# Editing a nanobody against a halobacterial blue copper protein

The target is a blue (type 1) copper domain-containing protein from Halobacteria.

Target sequence: MNEDFAFDPKTLTVSAGTTVRWVNDSDVGHTVTAYGDRIPTEAVYFASGGFESERAARNDVSGGLLATGDTYEHTFDVTGTYEYVCIPHESSGMTGTVTVE

Starting nanobody, numbered sequentially along the chain: QVQLVESGGGMVQPGGSLRLSCAASGFTFSGSSNSWVRRAPGKGPEWVSTIGEYDYPTSYADSVKGRFTISRDNAKNTLYLQMNSLKPEDTALYYCTAEYSPPGHGIRIYIEYWGQGTQVTVSS

A model of the two together, with the target as the first chain:
Amino acid sequence: MNEDFAFDPKTLTVSAGTTVRWVNDSDVGHTVTAYGDRIPTEAVYFASGGFESERAARNDVSGGLLATGDTYEHTFDVTGTYEYVCIPHESSGMTGTVTVE
Amino acid sequence: QVQLVESGGGMVQPGGSLRLSCAASGFTFSGSSNSWVRRAPGKGPEWVSTIGEYDYPTSYADSVKGRFTISRDNAKNTLYLQMNSLKPEDTALYYCTAEYSPPGHGIRIYIEYWGQGTQVTVSS
């Protein structure tokens, strides 16, 4: 099990309007990429690299890659459950969840 | 549960001093970056000062440099803002904020927490 292949914490509950900041604290590149069909219908799509869809993010993985020390932020305004993934490590189970209340 | 509670606000005449305190519970300040932010009546938030983790230097908005000093007592888990030479323009609701992530590896997730604020009023 590789500790660097994780979003920590894996699950998170926040209030609407909360800004969440992901920081790559590892030696390995990662993405923060929302599953397009696993976020609330009215929510703004989010992905490191600023992509507007999951398809765009998956077509340009390097454009979303966070190197060591890089950060990505998103402000969650719509209540609901948001699932996201690190594309390169998806098969290793590197996923996360934000629940907005 | 993470909680930030400010205190020490009040009314003071121009040129006076106040010391604001912010007590944290549910996490330790030594593992976080901490800031003071203020909101004057009818205005948006204005960043005042930040103190980082132990190697991070203190920083200040130009409007308060030389008059305000941010400090932290890690043993008491308390953030302070010493405010000297106060001016009417310093009148605002002052908030303590903290950006905290539980210890971990990989991609660390940081959440910004805010207190309820403490009122500072500077008037003749």
């Amino acid at each position: 099990m590789n500790e660097d292949f994780a979003f920590d914490p894996k699950t998170l509950t926040v209030s609407a309007g909360t800004t969440v900041r992901w920081v790559n604290d590892s030696d390995v590149g990662h993405t923060v990429t929302a599953y397009g069909d696993r976020i609330p219908t009215e929510a703004v799509y989010f992905a490191s690299g600023g992509f507007e869809s999951e398809r765009a993010a998956r077509n340009d993985v390097s454009g979303g890659l966070l190197a060591t020390g890089d950060t990505y932020e998103h402000t969650f305004d719509v209540t609901g459950t948001y699932e996201y993934v690190c594309i390169p490590h998806e098969s290793s189970g590197m996923t996360g969840t934000v629940t907005v209340e | 549960q993470v909680q930030l509670v400010e205190s020490g606000g009040g009314m003071v005449q121009p040129g006076g001093s106040l010391r604001l305190s912010c007590a944290a519970s549910g996490f330790t300040f030594s593992g976080s970056s901490n800031s003071w932010v203020r909101r004057a009546p009818g205005k948006g938030p204005e960043w005042v000062s930040t103190i980082g983790e132990y190697d991070y230097p203190t920083s200040y908005a130009d409007s308060v440099k030389g008059r305000f000093t941010i400090s932290r007592d890690n043993a008491k888990n308390t953030l302070y803002l010493q405010m000297n030479s106060l001016k009417p323009e310093d009148t605002a609701l002052y908030y303590c904020t903290a950006e905290y992530s539980p210890p971990g590896h990989g991609i660390r997730i940081y959440i910004e927490y805010w207190g309820q604020g403490t009122q500072v009023t500077v008037s003749s």

All structures and binding effects here are computed, reflecting a prediction model's judgment of the interface rather than any measurement.

## Step 1: What do G52S, R108E and Y110F do?

Result: The variant scores below the starting nanobody, which remains the template, the design we build on. The mutations add a small side chain in CDR2, and reverse a charge and remove a hydroxyl in CDR3. Neither design is placed reliably on the target, so contacts cannot explain the difference.

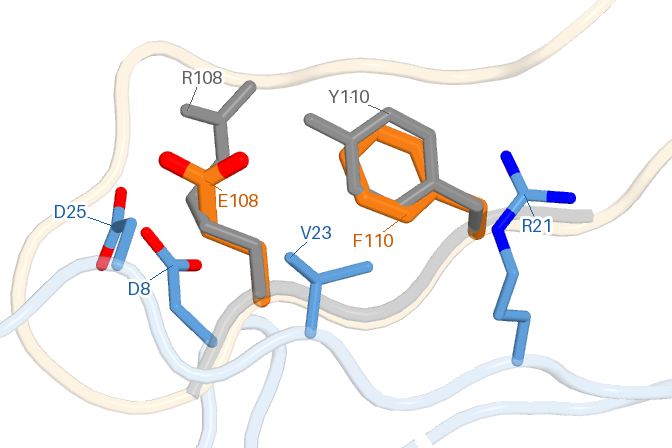
R108E and Y110F with target D8, R21, V23 and D25, showing old side chains in gray, new ones in orange and target residues in blue. Dashes in these pictures mark polar contacts in a single prediction; the discussion ignores those that don't recur across predictions.

## Step 2: How about E99D and I109F?

Result: This pair is predicted to impair binding and is dropped. It shortens an acidic side chain and enlarges a hydrophobic one in CDR3, but there is still no dependable binding geometry to interpret.

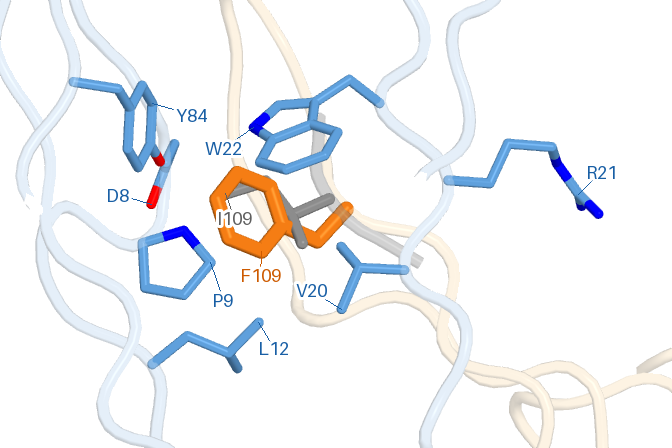
I109F with target residues including L12, V20, W22 and Y84.

## Step 3: What happens with P102Y, G106E and R108E?

Result: The modelled interaction gets stronger, and this becomes the template. CDR3 now settles along a target strand. Its Y102 ring rests against target P9 and L12, a suitably nonpolar patch. Binder E106 nestles against target F5, S26 and H30, hydrogen bonding to the latter two and pairing its backbone with that of D25.

Binder E108 makes a backbone hydrogen bond with target V23, although its negative charge sits near that of D25. The gain belongs to the mutations as a group.

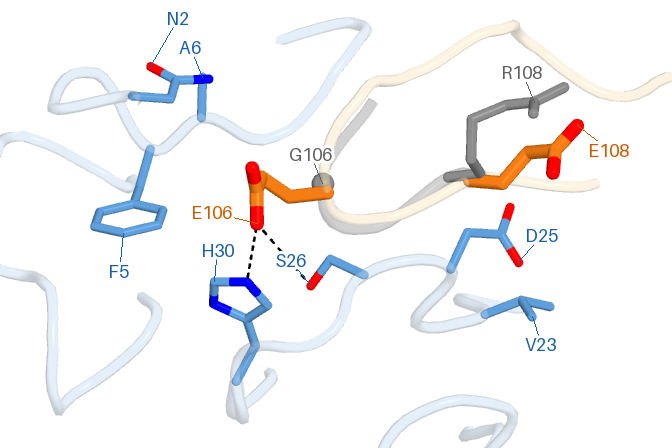
G106E and R108E with target F5, V23, D25, S26 and H30.

## Step 4: How do E99D, Y102K and I107L fare?

Result: They score far below the template and are discarded. In the template, E99 forms a salt bridge with target R21, Y102 covers target P9 and L12, and I107 fits among target F7, W22, V23, N24 and H30. The variant has no reliable placement. A shorter acid, a charge on a nonpolar patch or a differently branched side chain could each be responsible.

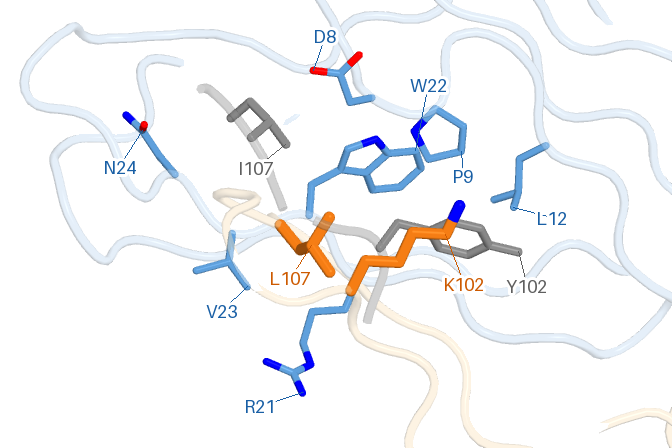
I107L and Y102K overlaid on the template's pose, with target P9, L12, W22, V23 and N24.

## Step 5: What comes of I107L, I109H and Y110D?

Result: Predicted binding is severely impaired, so the template stays. Binder I107 and I109 both lean on target W22, while Y110 lies across target R21 and V23 and bonds to the R21 backbone. With the mutations, the model cannot position the nanobody confidently. Making this largely hydrophobic stretch more polar is a plausible cause, though I107L may contribute too.

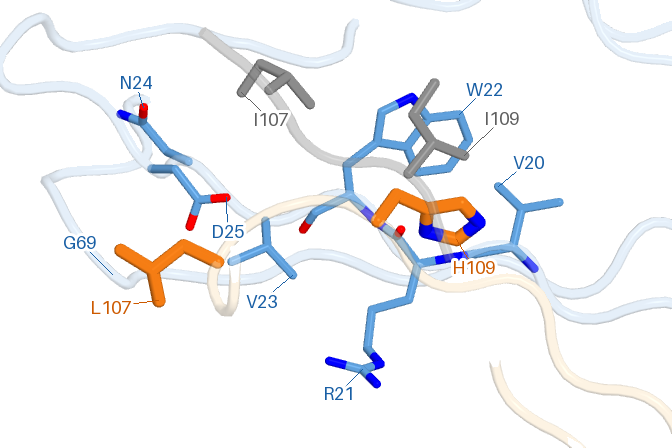
I107L and I109H overlaid on the template's pose, with target V20 through D25.

## Step 6: Do G104A and Y110L change the picture?

Result: The variant underperforms badly in silico and is set aside. Binder G104 only grazes target D8, but glycine may allow a loop shape that alanine resists. Leucine at 110 removes the ring lying over target R21 and V23. No trustworthy complex remains to show which matters more.

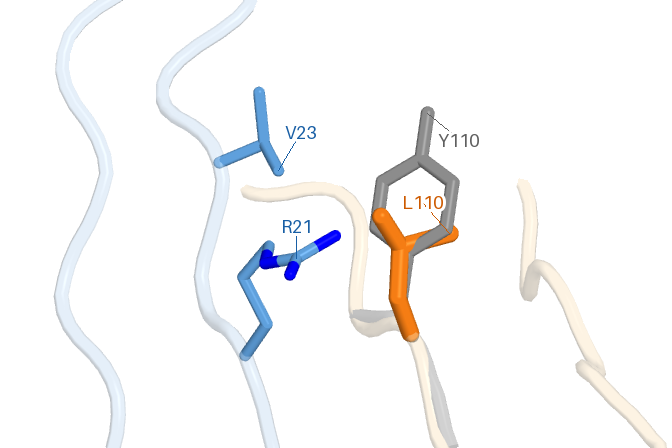
Y110L with target R21 and V23.

## Step 7: What is the effect of Y110F and E112T?

Result: The pair is predicted to improve binding and joins the template. F110 keeps tyrosine's contacts with target R21 and V23, so the hydroxyl looks dispensable. Where E112 merely brushes target T19, T112 forms a backbone hydrogen bond with it, perhaps because threonine favors an extended strand.

Other contacts appear as well: binder V2 hydrogen bonds to target S15, and binder I111 and Y113 meet target V14 and T18, respectively.

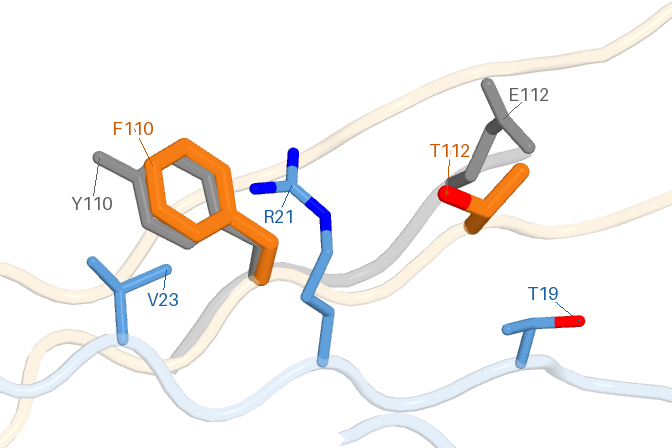
Y110F and E112T with target T19, R21 and V23.

## Step 8: Where do I111A and T112E lead?

Result: The modelled interaction gets weaker, and the template is unchanged. Alanine trades isoleucine's packing against target L12 and V14 for glancing contacts. E112 retains the backbone bond to target T19, but binder V2 loses its bond to target S15. This step alone cannot divide the cost between the mutations.

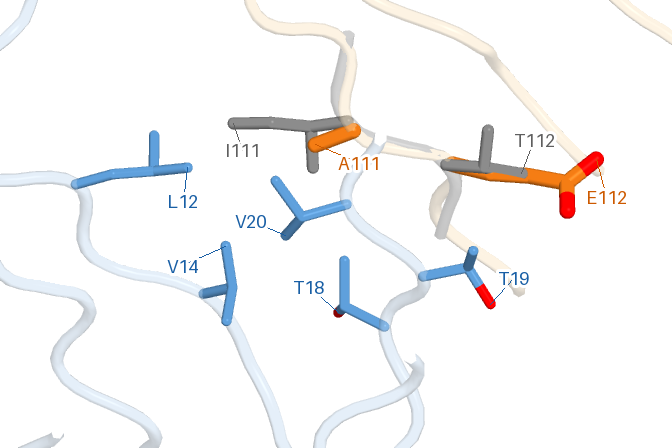
I111A and T112E with target L12, V14, T18, T19 and V20.

## Step 9: What about S32A and H105P?

Result: This variant outperforms the template in silico and replaces it. Position 32, in CDR1, has no lasting target contact either way. H105 only skims target D4 and S26, whereas P105 sits against D4, and binder I111 gains contact with target V20. Proline may steady the loop, though its effect is not separated from that of S32A.

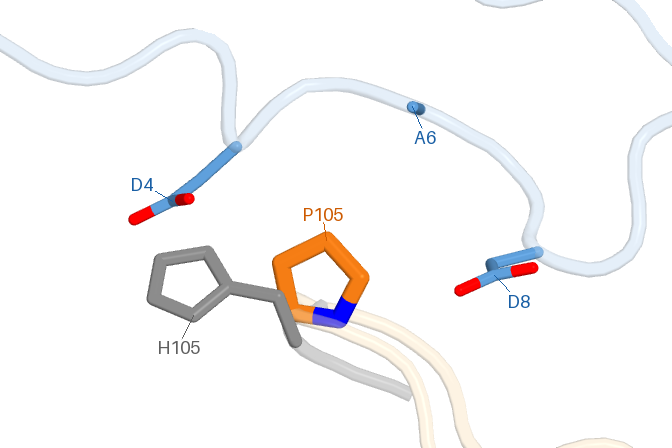
H105P with target D4, A6 and D8.

## Step 10: How do P105Y, E108R and F110E compare?

Result: They score below the template and are not kept. The charges look well matched: R108 replaces a likely repulsion with a salt bridge to target D25, and E110 forms another with target R21. However, binder E99 loses its own bridge to R21, the ring over R21 and V23 is gone, and Y105 gives up proline's contact with target D4. The new charge pairs apparently do not repay those losses.

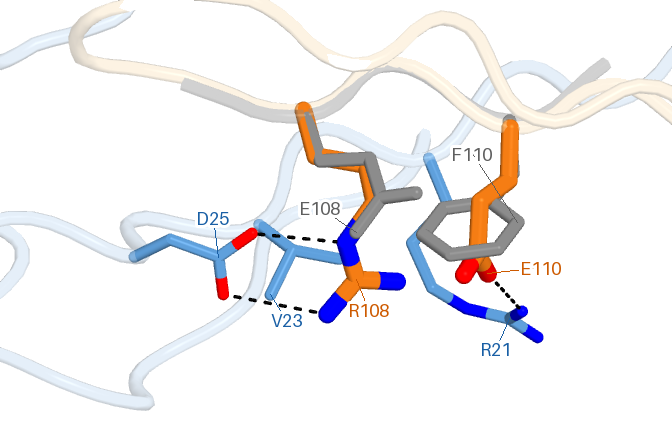
E108R and F110E with target R21, V23 and D25.

## Step 11: What does I111A do alone?

Result: It is predicted to improve binding and is carried forward. The contacts do not explain why: close packing with target L12, V14 and V20 gives way to light touches on V14, T18 and T19, and binder P105 loses its contact with target D4. The outcome points to T112E as the likelier liability in step 8, although the template has changed since.

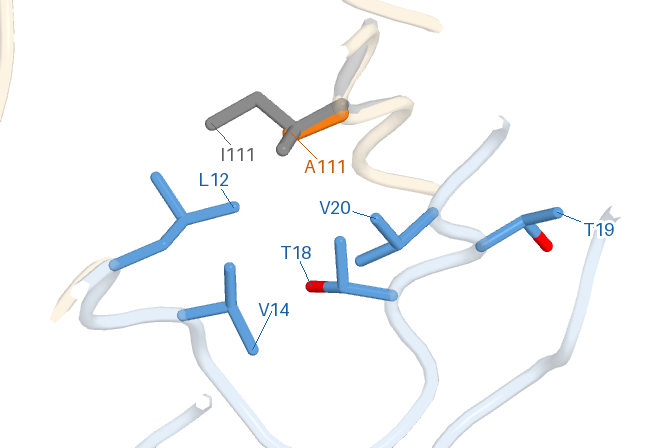
I111A with target L12, V14, T18, T19 and V20.

## Step 12: What follows from G104Q, F110L and T112D?

Result: The modelled interaction gets much weaker, and all three are dropped. They replace the flexible glycine near target D8, the ring over target R21 and V23, and the threonine paired with target T19, leaving the nanobody's placement uncertain. As in step 6, glycine 104 and the ring at 110 disappear together, so their roles remain entangled.

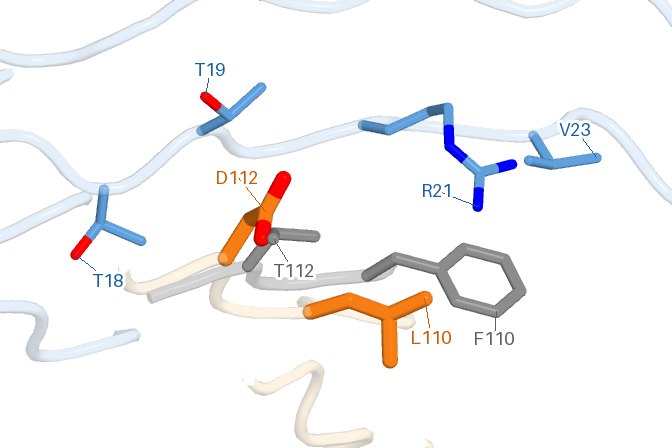
F110L and T112D overlaid on the template's pose, with target T18, T19, R21 and V23.

## Step 13: How does T112N fare by itself?

Result: It scores far below the template, so threonine stays. Both residues make the backbone hydrogen bond to target T19, so that contact does not account for the drop. One possibility is that threonine's beta-branched side chain supports the local strand shape better than asparagine does.

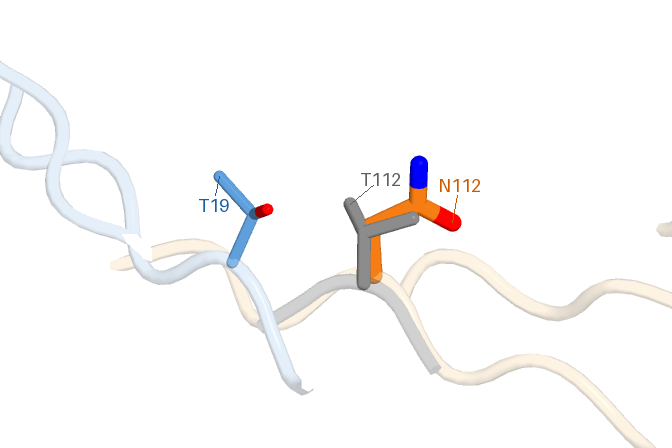
T112N with target T19.

## Step 14: What do F110W and Y113E bring?

Result: The pair underperforms in silico and is left behind. W110 keeps the backbone bond and side-chain contact with target R21 but no longer lies against V23. E113 gains hydrogen bonds to target S15 and T18 while giving up tyrosine's contact with V14. Losing contact with these valines may outweigh the added polar bonds.

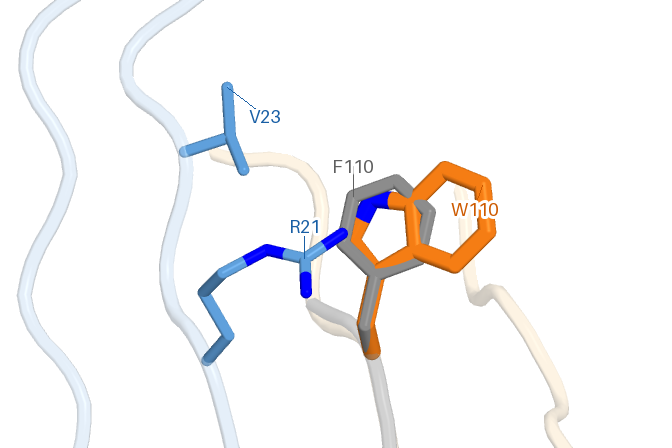
F110W with target R21 and V23.

## Step 15: What happens with P103N, F110E and Y113L?

Result: The set is predicted to impair binding sharply, and the template holds. It removes a rigid proline near target D8, the ring over target R21 and V23, and the ring against target V14 and T18. The model finds no convincing arrangement for the variant, possibly because loop rigidity and aromatic packing are reduced together.

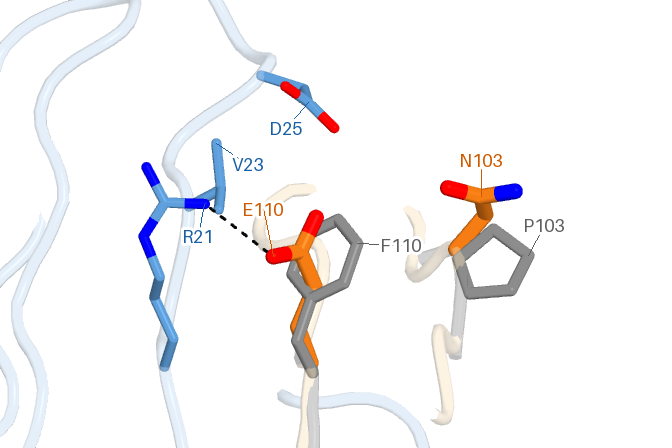
F110E and P103N with target R21, V23 and D25.

## Step 16: What comes of F29L, D55G and Y100F?

Result: The variant scores above the template and takes its place. These residues lie in CDR1, CDR2 and CDR3, respectively, and none touches the target consistently before or after. An indirect effect on loop shape is conceivable, but the contacts offer no explanation.

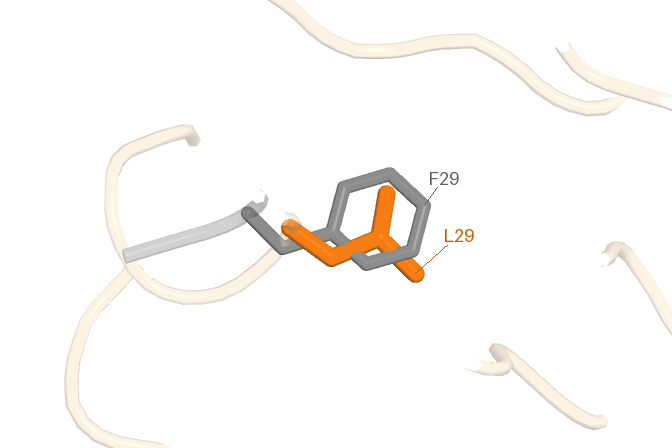
F29L, with no target residue close enough to be drawn.

## Step 17: How about E99Y and I107D?

Result: The modelled interaction weakens greatly, and neither mutation is kept. Tyrosine cannot reproduce E99's salt bridge to target R21, and aspartate puts a charge where I107 meets target F7, W22 and their neighbors. Either could explain why the nanobody no longer has a well-defined position.

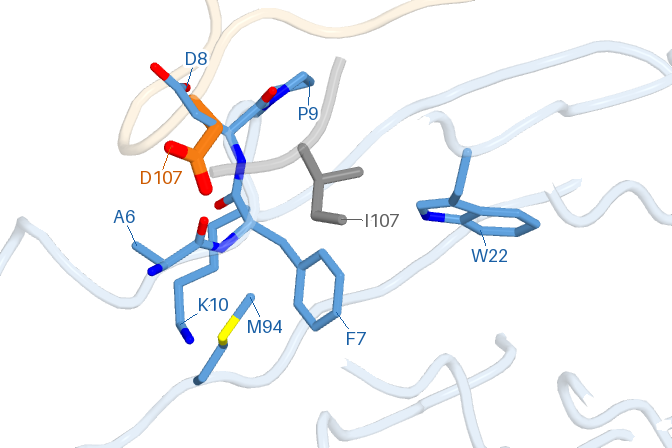
I107D overlaid on the template's pose, with target residues including F7, D8, W22 and M94.

## Step 18: What is the effect of E108R and T112I?

Result: This variant scores below the template and is not adopted. R108 again bridges to target D25, I112 adds contact with target T19 and R21, and both keep their backbone hydrogen bonds. These seemingly favorable contacts leave the decline unexplained. Isoleucine is beta-branched like threonine, so either branching is not enough at 112 or arginine carries a cost at 108.

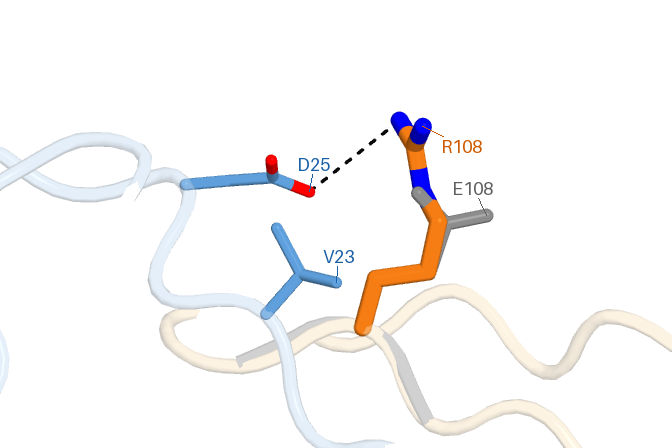
E108R with target V23 and D25.

## What does this target want from a binder?

The best design is the template from step 16, which scores far above the start and has a confidently predicted interface. It carries F29L, S32A, D55G, Y100F, P102Y, H105P, G106E, R108E, Y110F, I111A and E112T.

Its sequence: QVQLVESGGGMVQPGGSLRLSCAASGFTLSGASNSWVRRAPGKGPEWVSTIGEYGYPTSYADSVKGRFTISRDNAKNTLYLQMNSLKPEDTALYYCTAEFSYPGPEIEIFATYWGQGTQVTVSS

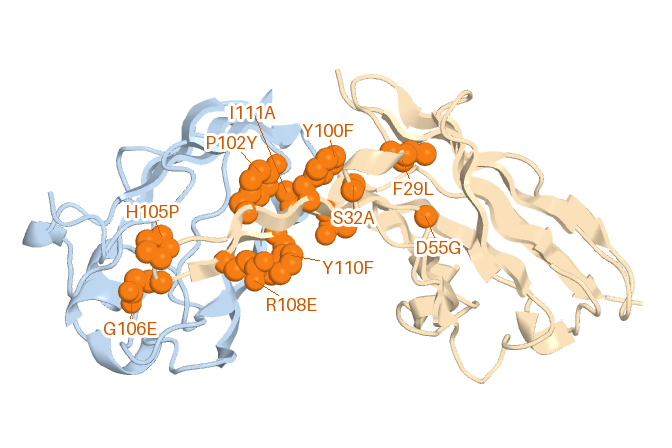
The whole complex, with the target in pale blue, the binder in pale orange and side chains that differ from the start as orange spheres.

The predictions favor a CDR3 that runs alongside a target strand and into the following loop. Binder T112, F110, E108 and E106 pair backbone to backbone with target T19, R21, V23 and D25/S26, respectively.

Around that spine, they favor hydrophobic I107 and I109 against target W22, phenylalanine at 110 over target R21 and V23, and tyrosines at 102 and 113 against target P9/L12 and V14/S15/T18. Polar contacts complete the modelled interface: binder E99 bridges to target R21, E106 hydrogen bonds to target S26 and H30, and framework W114 to target T19. Binder P105 rests against target A6. Only two preferences come from single mutations: alanine over isoleucine at 111, and threonine, by a wide margin, over asparagine at 112.

The predictions disfavor combinations that replace E99, I107, I109 or Y113, disturb P103 or G104, or put leucine, tryptophan or an acid at 110. They also caution against chasing charge pairs: both variants that gain a salt bridge to target D25 underperform in silico.